The target is a RimJ/RimL family protein N-acetyltransferase from Pseudonocardiaceae.

Target sequence: MIEFRPWSEADAAWYAEQAKDEQILRWTTDSPDLTAEDVRTAIAALPGDALAWMIVDAETGEPLGNAAVDVKDGIAEPSYWVAAPARGRGVATAALREMCARSVAAGAERVEVIIHRDNAASTRVAENVGFVAVRDFEHPKLGPCVRYRWDG

Starting binder sequence: LREVTLEEMLAFFRARVPEAEVERLRREYFSDPNASYRILFDPASLRFAVLVEREGDPDLPSSSIFVVRVAESPETGELVPRVNNNQLRVRR

Modelled complex:
């Protein structure tokens, strides 16, 4: 279904175009005026062991979205977005499962995600993968969010 | 890309945008005592990639990246530092 590939500089224009989407801007901290050159520079700066991938269709190579994991004190925190043309195809659920598996393989003790309280679609995805809500908090950029935990 | 210091990056902006905008950039993006920054300059596009590593707050990302460049303010036409965020992550 899906595959994770490292971002390449050649993918930067696609990222910048998809990140203009209203749903991505609503639920992430992506900047609305992000340019291909901004993304290219960010990709070029990534260390070789970064947990940052383009989500692609495993059969066709079609670009589908972004997946990334931040690790803090043994806690992996996946994040993702799905490009508008790729929505409604189970990509988010598959990507979140894959990030959980990769986080455990990399030695994470726990996996946790942060989802805006009003983001019903992402909440459903997390629940489908087996995450449970553990607390509310106020994110300085995104506003009211809920932290979810997945133990494996 | 070439690694530069915060002082070198700020000097770049000081030469190109008003001082108040340089101070705003420092205050808003480079003043967290629990964060460290690695700054990489791209001379071809005149952009800085800033890799941020943060400790102490479980609700903020421990790592992130943003890009900053000189741009025209859409409201005033003045040159300002423009920070652009993305959802790439740097493992910690």

Every structure and binding effect described here is computed, and none is measured.

## Step 1: R47H

Problem: Binder strand residue R47 forms a salt bridge with target D38, hydrogen-bonds to T35 and lies against E37 and T41. Is R47H a predicted improvement or regression over the starting design?

Solution: Neither; it performs on par and is not kept. H47 loses the salt bridge and hydrogen bond but still rests on target E37 and T41, which suggests that the lost bonds are dispensable.

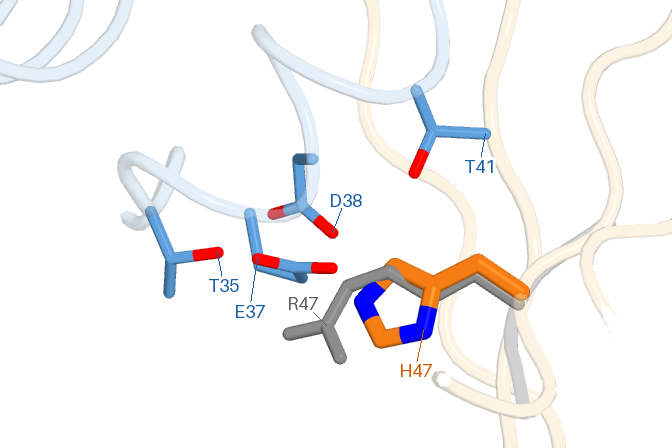
R47H beside target T35, E37, D38 and T41, with the old side chain gray, the new one orange and target residues blue. Throughout, dashed lines are the polar contacts of just the one model drawn; the text follows the consensus of the predictions, so the two can differ.

## Step 2: Q87N

Problem: Binder loop residue Q87 hydrogen-bonds to target T29, makes backbone hydrogen bonds with Y15, D30 and N66, and touches T28 and W81. Is the binder predicted to be worse after Q87N than the running best?

Solution: No, it binds about the same in the model. The shorter amide gives up target T29 and W81 but keeps the backbone bonds and adds hydrogen bonds to T28 and D30, perhaps an even trade.

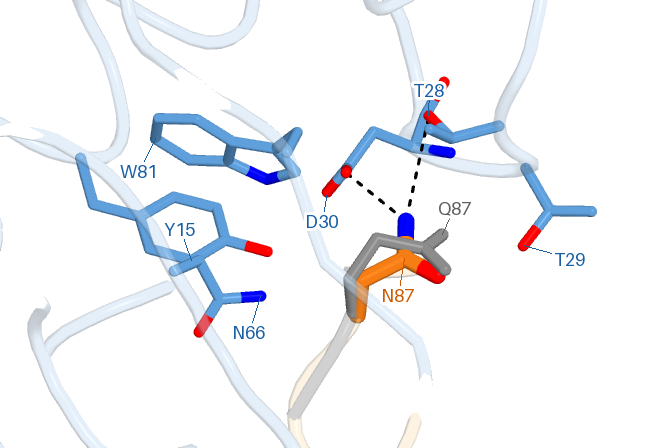
Q87N with target Y15, T28, T29, D30, N66 and W81.

## Step 3: S45Q and R47E

Problem: Binder S45, in a loop, grazes target E37, R40 and T41, while binder R47 pairs with target D38. Do S45Q and R47E push predicted affinity up or down?

Solution: Down. Q45 only brushes target E37. E47 hydrogen-bonds to T41 but puts a negative charge beside D38, which trades its salt bridge with binder R69 for one with binder R82. Charge repulsion is a plausible cause, though neither mutation is tested alone.

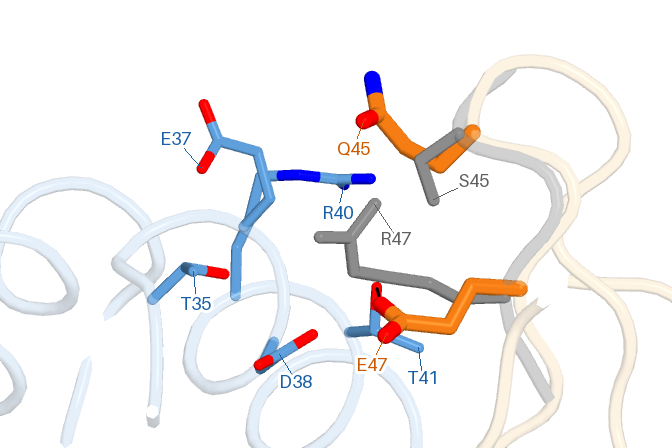
S45Q and R47E with target T35, E37, D38, R40 and T41.

## Step 4: E21D and N85S

Problem: Binder helix residue E21 has no lasting target contact, and binder strand residue N85 hydrogen-bonds through the backbone with target S31. Are E21D and N85S an expected improvement or regression?

Solution: Neither. D21 also makes no lasting contact, and S85 keeps the bonds to target S31, probably because backbone pairing depends little on the side chain.

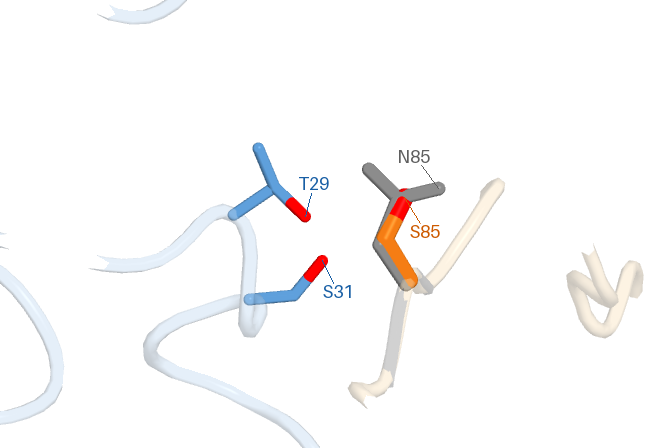
N85S with target T29 and S31.

## Step 5: Q87I

Problem: Binder Q87 sits among target Y15, T28, T29, D30, N66 and W81. Is the binder predicted to be worse after Q87I?

Solution: No, predicted binding is about the same. I87 lies instead against target L34, D38, V39 and A42, and binder L88 takes up a backbone hydrogen bond with Y15. The new nonpolar contacts may offset the lost polar ones.

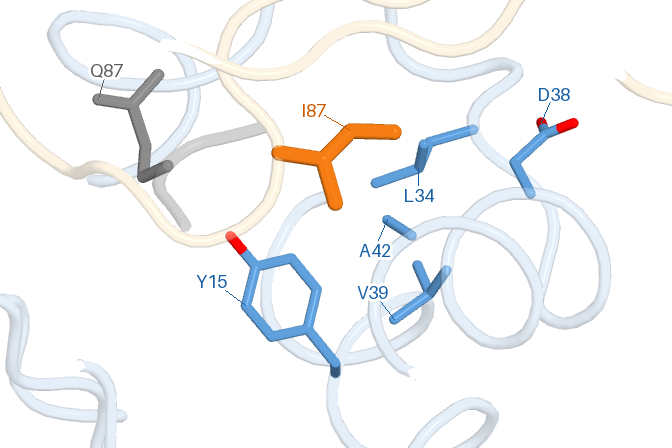
Q87I, with the old binder laid onto the new pose, beside target Y15, L34, D38, V39 and A42.

## Step 6: V83R and R89K

Problem: Binder strand residue V83 skims target S31, and binder loop residue R89 lies along target A68, V69 and D70. Would you expect V83R and R89K to move affinity up or down?

Solution: Neither direction, the model suggests. R83 remains marginal, and K89 covers the same target residues, as might be expected of another long, positive side chain.

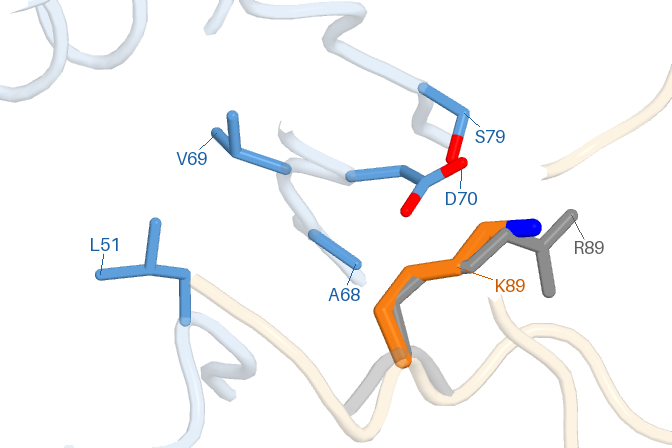
R89K with target L51, A68, V69, D70 and S79.

## Step 7: R47Q and D57N

Problem: Binder R47 contacts target T35, E37, D38 and T41, while binder loop residue D57 just reaches target K72. Is the variant with R47Q and D57N a predicted improvement or regression?

Solution: A regression. Q47 replaces the salt bridge with hydrogen bonds to target D38 and T41, and N57 has no steady contact. Histidine loses the same bridge harmlessly, so that loss alone is an unlikely explanation, and either mutation could be responsible.

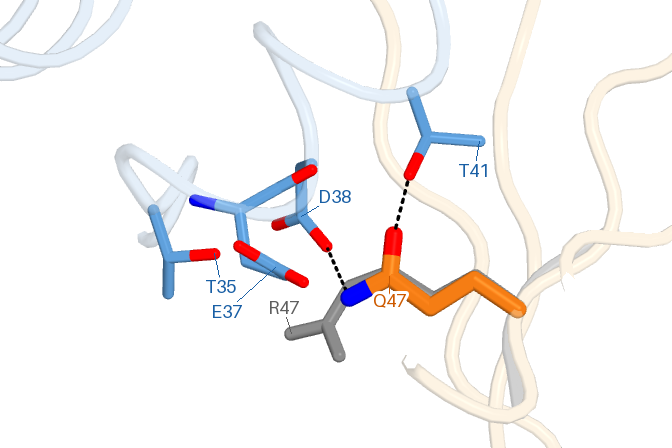
R47Q with target T35, E37, D38 and T41.

## Step 8: N86L

Problem: Binder strand residue N86 touches only target Y15. Is the binder predicted to be worse after N86L than the running best?

Solution: No, it is predicted to bind better and becomes the running best. L86 keeps target Y15 and also reaches L34, V39 and A42. Leucine likely fills this hydrophobic patch better than a polar amide, which is costly to bury. Elsewhere, binder L51 gains contact with target P47.

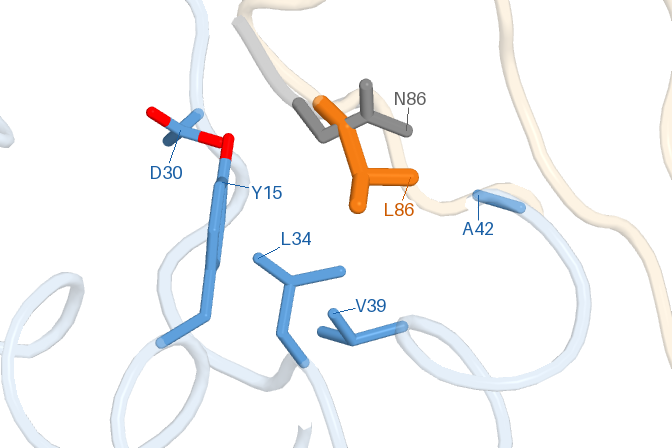
N86L with target Y15, D30, L34, V39 and A42.

## Step 9: S62D and L86N

Problem: Binder loop residue S62 hydrogen-bonds to target D70 and touches K72, and binder L86 occupies the patch beside target Y15. Do S62D and L86N raise or lower computed affinity?

Solution: They lower it. N86 retreats to target Y15 alone, undoing the previous step. D62 loses serine's hydrogen bonds and sets its negative charge near target D70. The reversal probably costs binding, and repulsion may add to that.

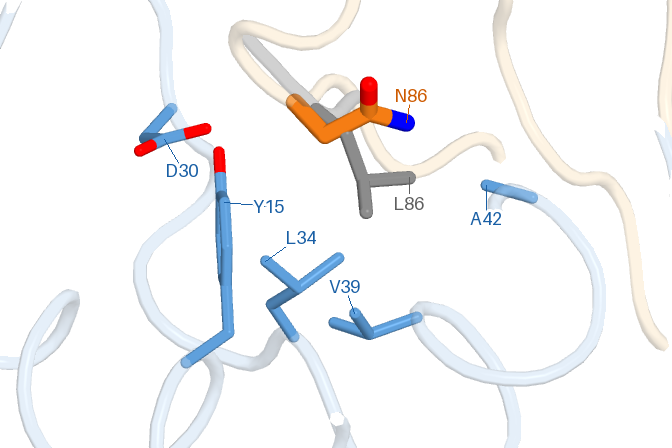
L86N with target Y15, D30, L34, V39 and A42.

## Step 10: R54K

Problem: In the running best, binder strand residue R54 makes a backbone hydrogen bond with target K72. Is R54K a modelled improvement or regression?

Solution: Neither; it performs on par. K54 has no persistent target contact, so the old bond seems to contribute little.

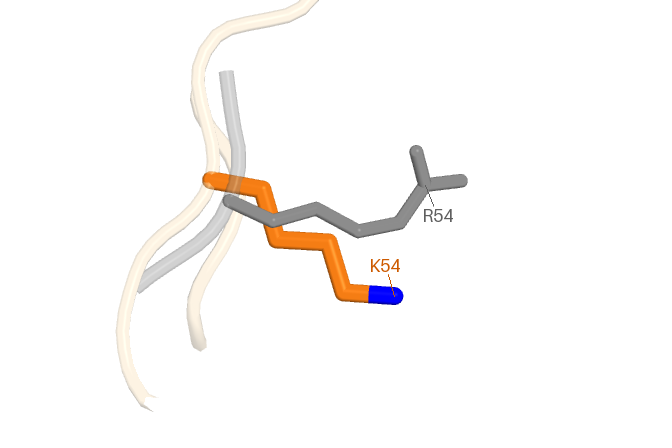
R54K, with no target residue close enough to be drawn.

## Step 11: D42N and R54F

Problem: Binder strand residue D42 forms a salt bridge with target R40, and binder R54 bonds to target K72. Is the binder expected to be worse after D42N and R54F?

Solution: No, it binds about the same in the model. N42 exchanges the bridge for a hydrogen bond to target T41, which may compensate. F54, like lysine before it, finds no steady partner.

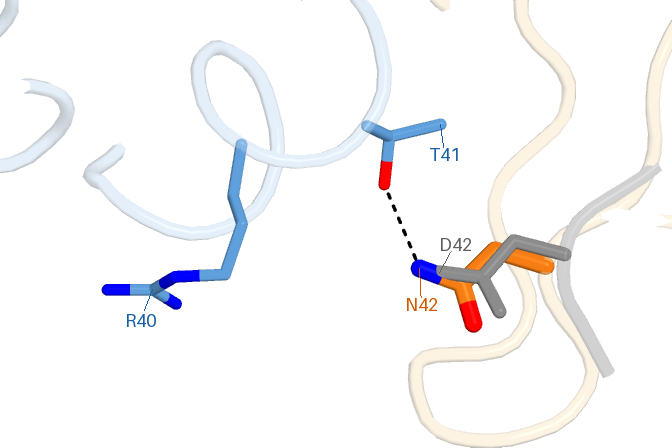
D42N with target R40 and T41.

## Step 12: R47H and S62P

Problem: Binder R47 bonds to target T35 and D38, and binder S62 bonds to target D70 beside K72. Do R47H and S62P push predicted affinity up or down?

Solution: Up, and both mutations join N86L in the running best. H47 rests on target E37 and T41, and binder S45 gains a hydrogen bond to E37. P62 gives up serine's hydrogen bonds and sits against target D70, K72 and E77, perhaps also stiffening its loop. R47H alone is neutral in step 1, which points toward proline, but that background differs and S62P is never isolated.

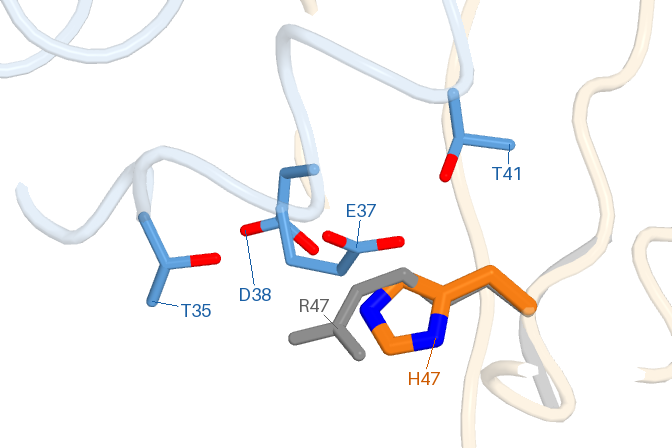
R47H with target T35, E37, D38 and T41.

## Step 13: A49S and R69H

Problem: On neighboring binder strands, A49 touches target T41 and R69 forms a salt bridge with target D38. Are A49S and R69H a predicted improvement or regression?

Solution: A regression. S49 hydrogen-bonds to the backbone of target T41, while H69 hardly reaches D38. The lost bridge or the added polarity at 49 could contribute, but the two changes cannot be separated.

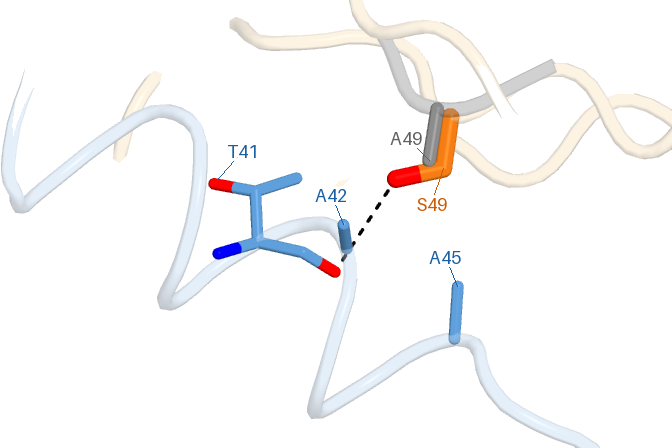
A49S with target T41, A42 and A45.

## Step 14: V67L and R89K

Problem: Binder strand residue V67 lies on target D38 and A42. Binder R89 runs along target A68 and V69 and now forms a salt bridge with D70. Is the binder predicted to be worse after V67L and R89K?

Solution: No, predicted binding is about the same. K89 preserves arginine's contacts, and L67 extends to target T41, displacing binder A49 perhaps, since that residue's contact disappears. Binder R69 also loses its bridge to target D38, so that bridge alone may not explain step 13.

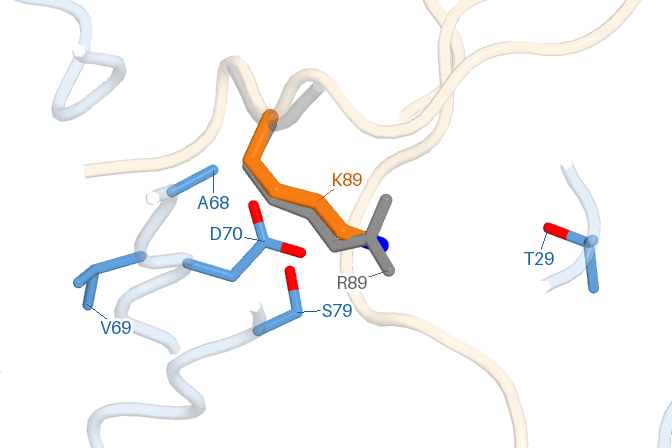
R89K with target T29, A68, V69, D70 and S79.

## Step 15: F48I and N84L

Problem: Binder strand residue F48 grazes target T41. Binder N84, on another strand, touches target S31, D33 and L34 and hydrogen-bonds to D38 and the D33 backbone. Would F48I and N84L send modelled affinity up or down?

Solution: Neither direction, it seems. I48 stays peripheral, and L84 covers target S31, D33 and L34 without the hydrogen bonds. This largely polar spot may offer leucine less than the patch at 86 does.

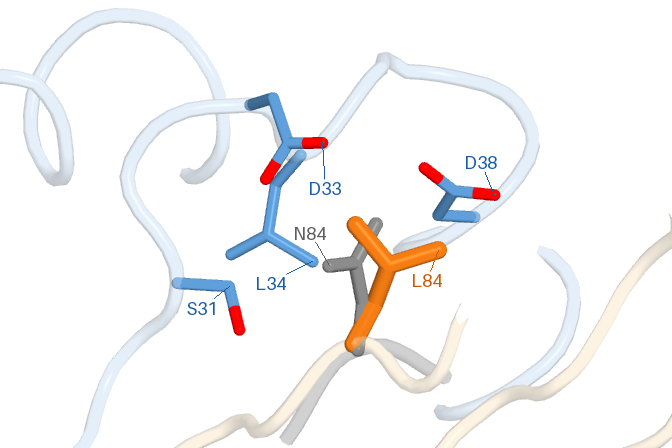
N84L with target S31, D33, L34 and D38.

## Step 16: I65V and R92K

Problem: Binder strand residue I65 rests on target A42, and the binder's terminal R92 touches target D49 and L51. Are I65V and R92K an expected improvement or regression?

Solution: Neither. The smaller V65 only skims target A42 and L46, while K92 leaves target L51 and forms a salt bridge with D49. The gains and losses may cancel, or both may be minor.

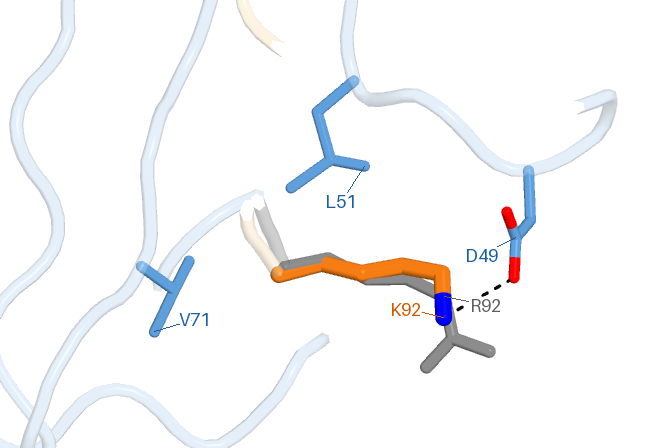
R92K with target D49, L51 and V71.

## Step 17: H47T and V67H

Problem: Binder H47 lies on target E37 and T41, and binder V67 on target D38 and A42. Is the binder predicted to be worse after H47T and V67H?

Solution: Yes, it is predicted to bind far worse. No reliable bound arrangement emerges, so there are no new contacts to explain the result. A bulky, polar histidine may not fit where valine and leucine do, but threonine at 47 could also be responsible.

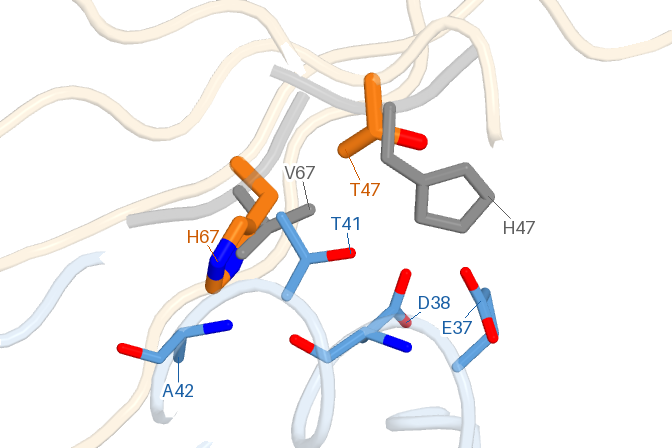
H47T and V67H with target E37, D38, T41 and A42.

## What the target favors

The best design overall comes from step 12 and carries R47H, S62P and N86L. It is predicted to bind far better than the starting design, with a confidently modelled interface.

Final binder sequence: LREVTLEEMLAFFRARVPEAEVERLRREYFSDPNASYRILFDPASLHFAVLVEREGDPDLPPSSIFVVRVAESPETGELVPRVNNLQLRVRR

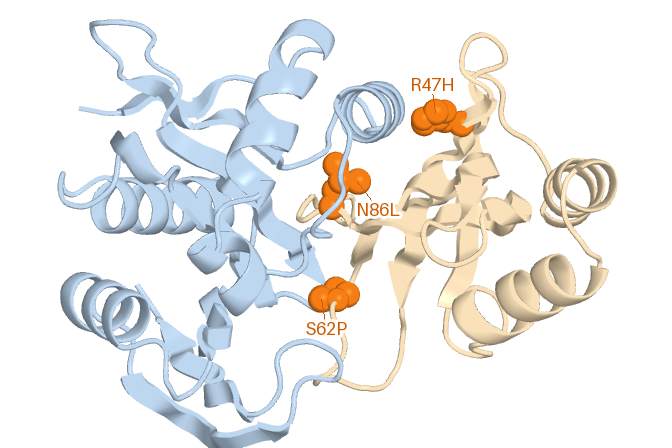
The whole final complex, with the target pale blue, the binder pale orange and side chains that differ from the start as orange spheres.

The predictions most clearly favor a hydrophobic side chain, here leucine, at binder position 86, against target Y15, L34, V39 and A42. Along the target helix that carries E37, D38 and T41, they favor histidine or arginine at binder 47 and valine or leucine at 67, and retaining A49 and R69 is the safer choice. Proline at binder 62 appears to suit the surface of target D70, K72 and E77, though its benefit is seen only together with H47.

Backbone hydrogen bonds from binder 85 and 87 also hold the modelled interface, and both positions accept other side chains. Arginine or lysine serves at binder 89 beside target D70. Substitutions at binder 21, 42, 48, 54, 65, 83, 84 and 92 leave predicted binding about level.

The predictions argue against asparagine in place of L86. With less certainty, since these mutations come in pairs, they disfavor acidic residues at binder 47 and 62, next to target D38 and D70, and the combinations R47Q with D57N, A49S with R69H and, most strongly, H47T with V67H.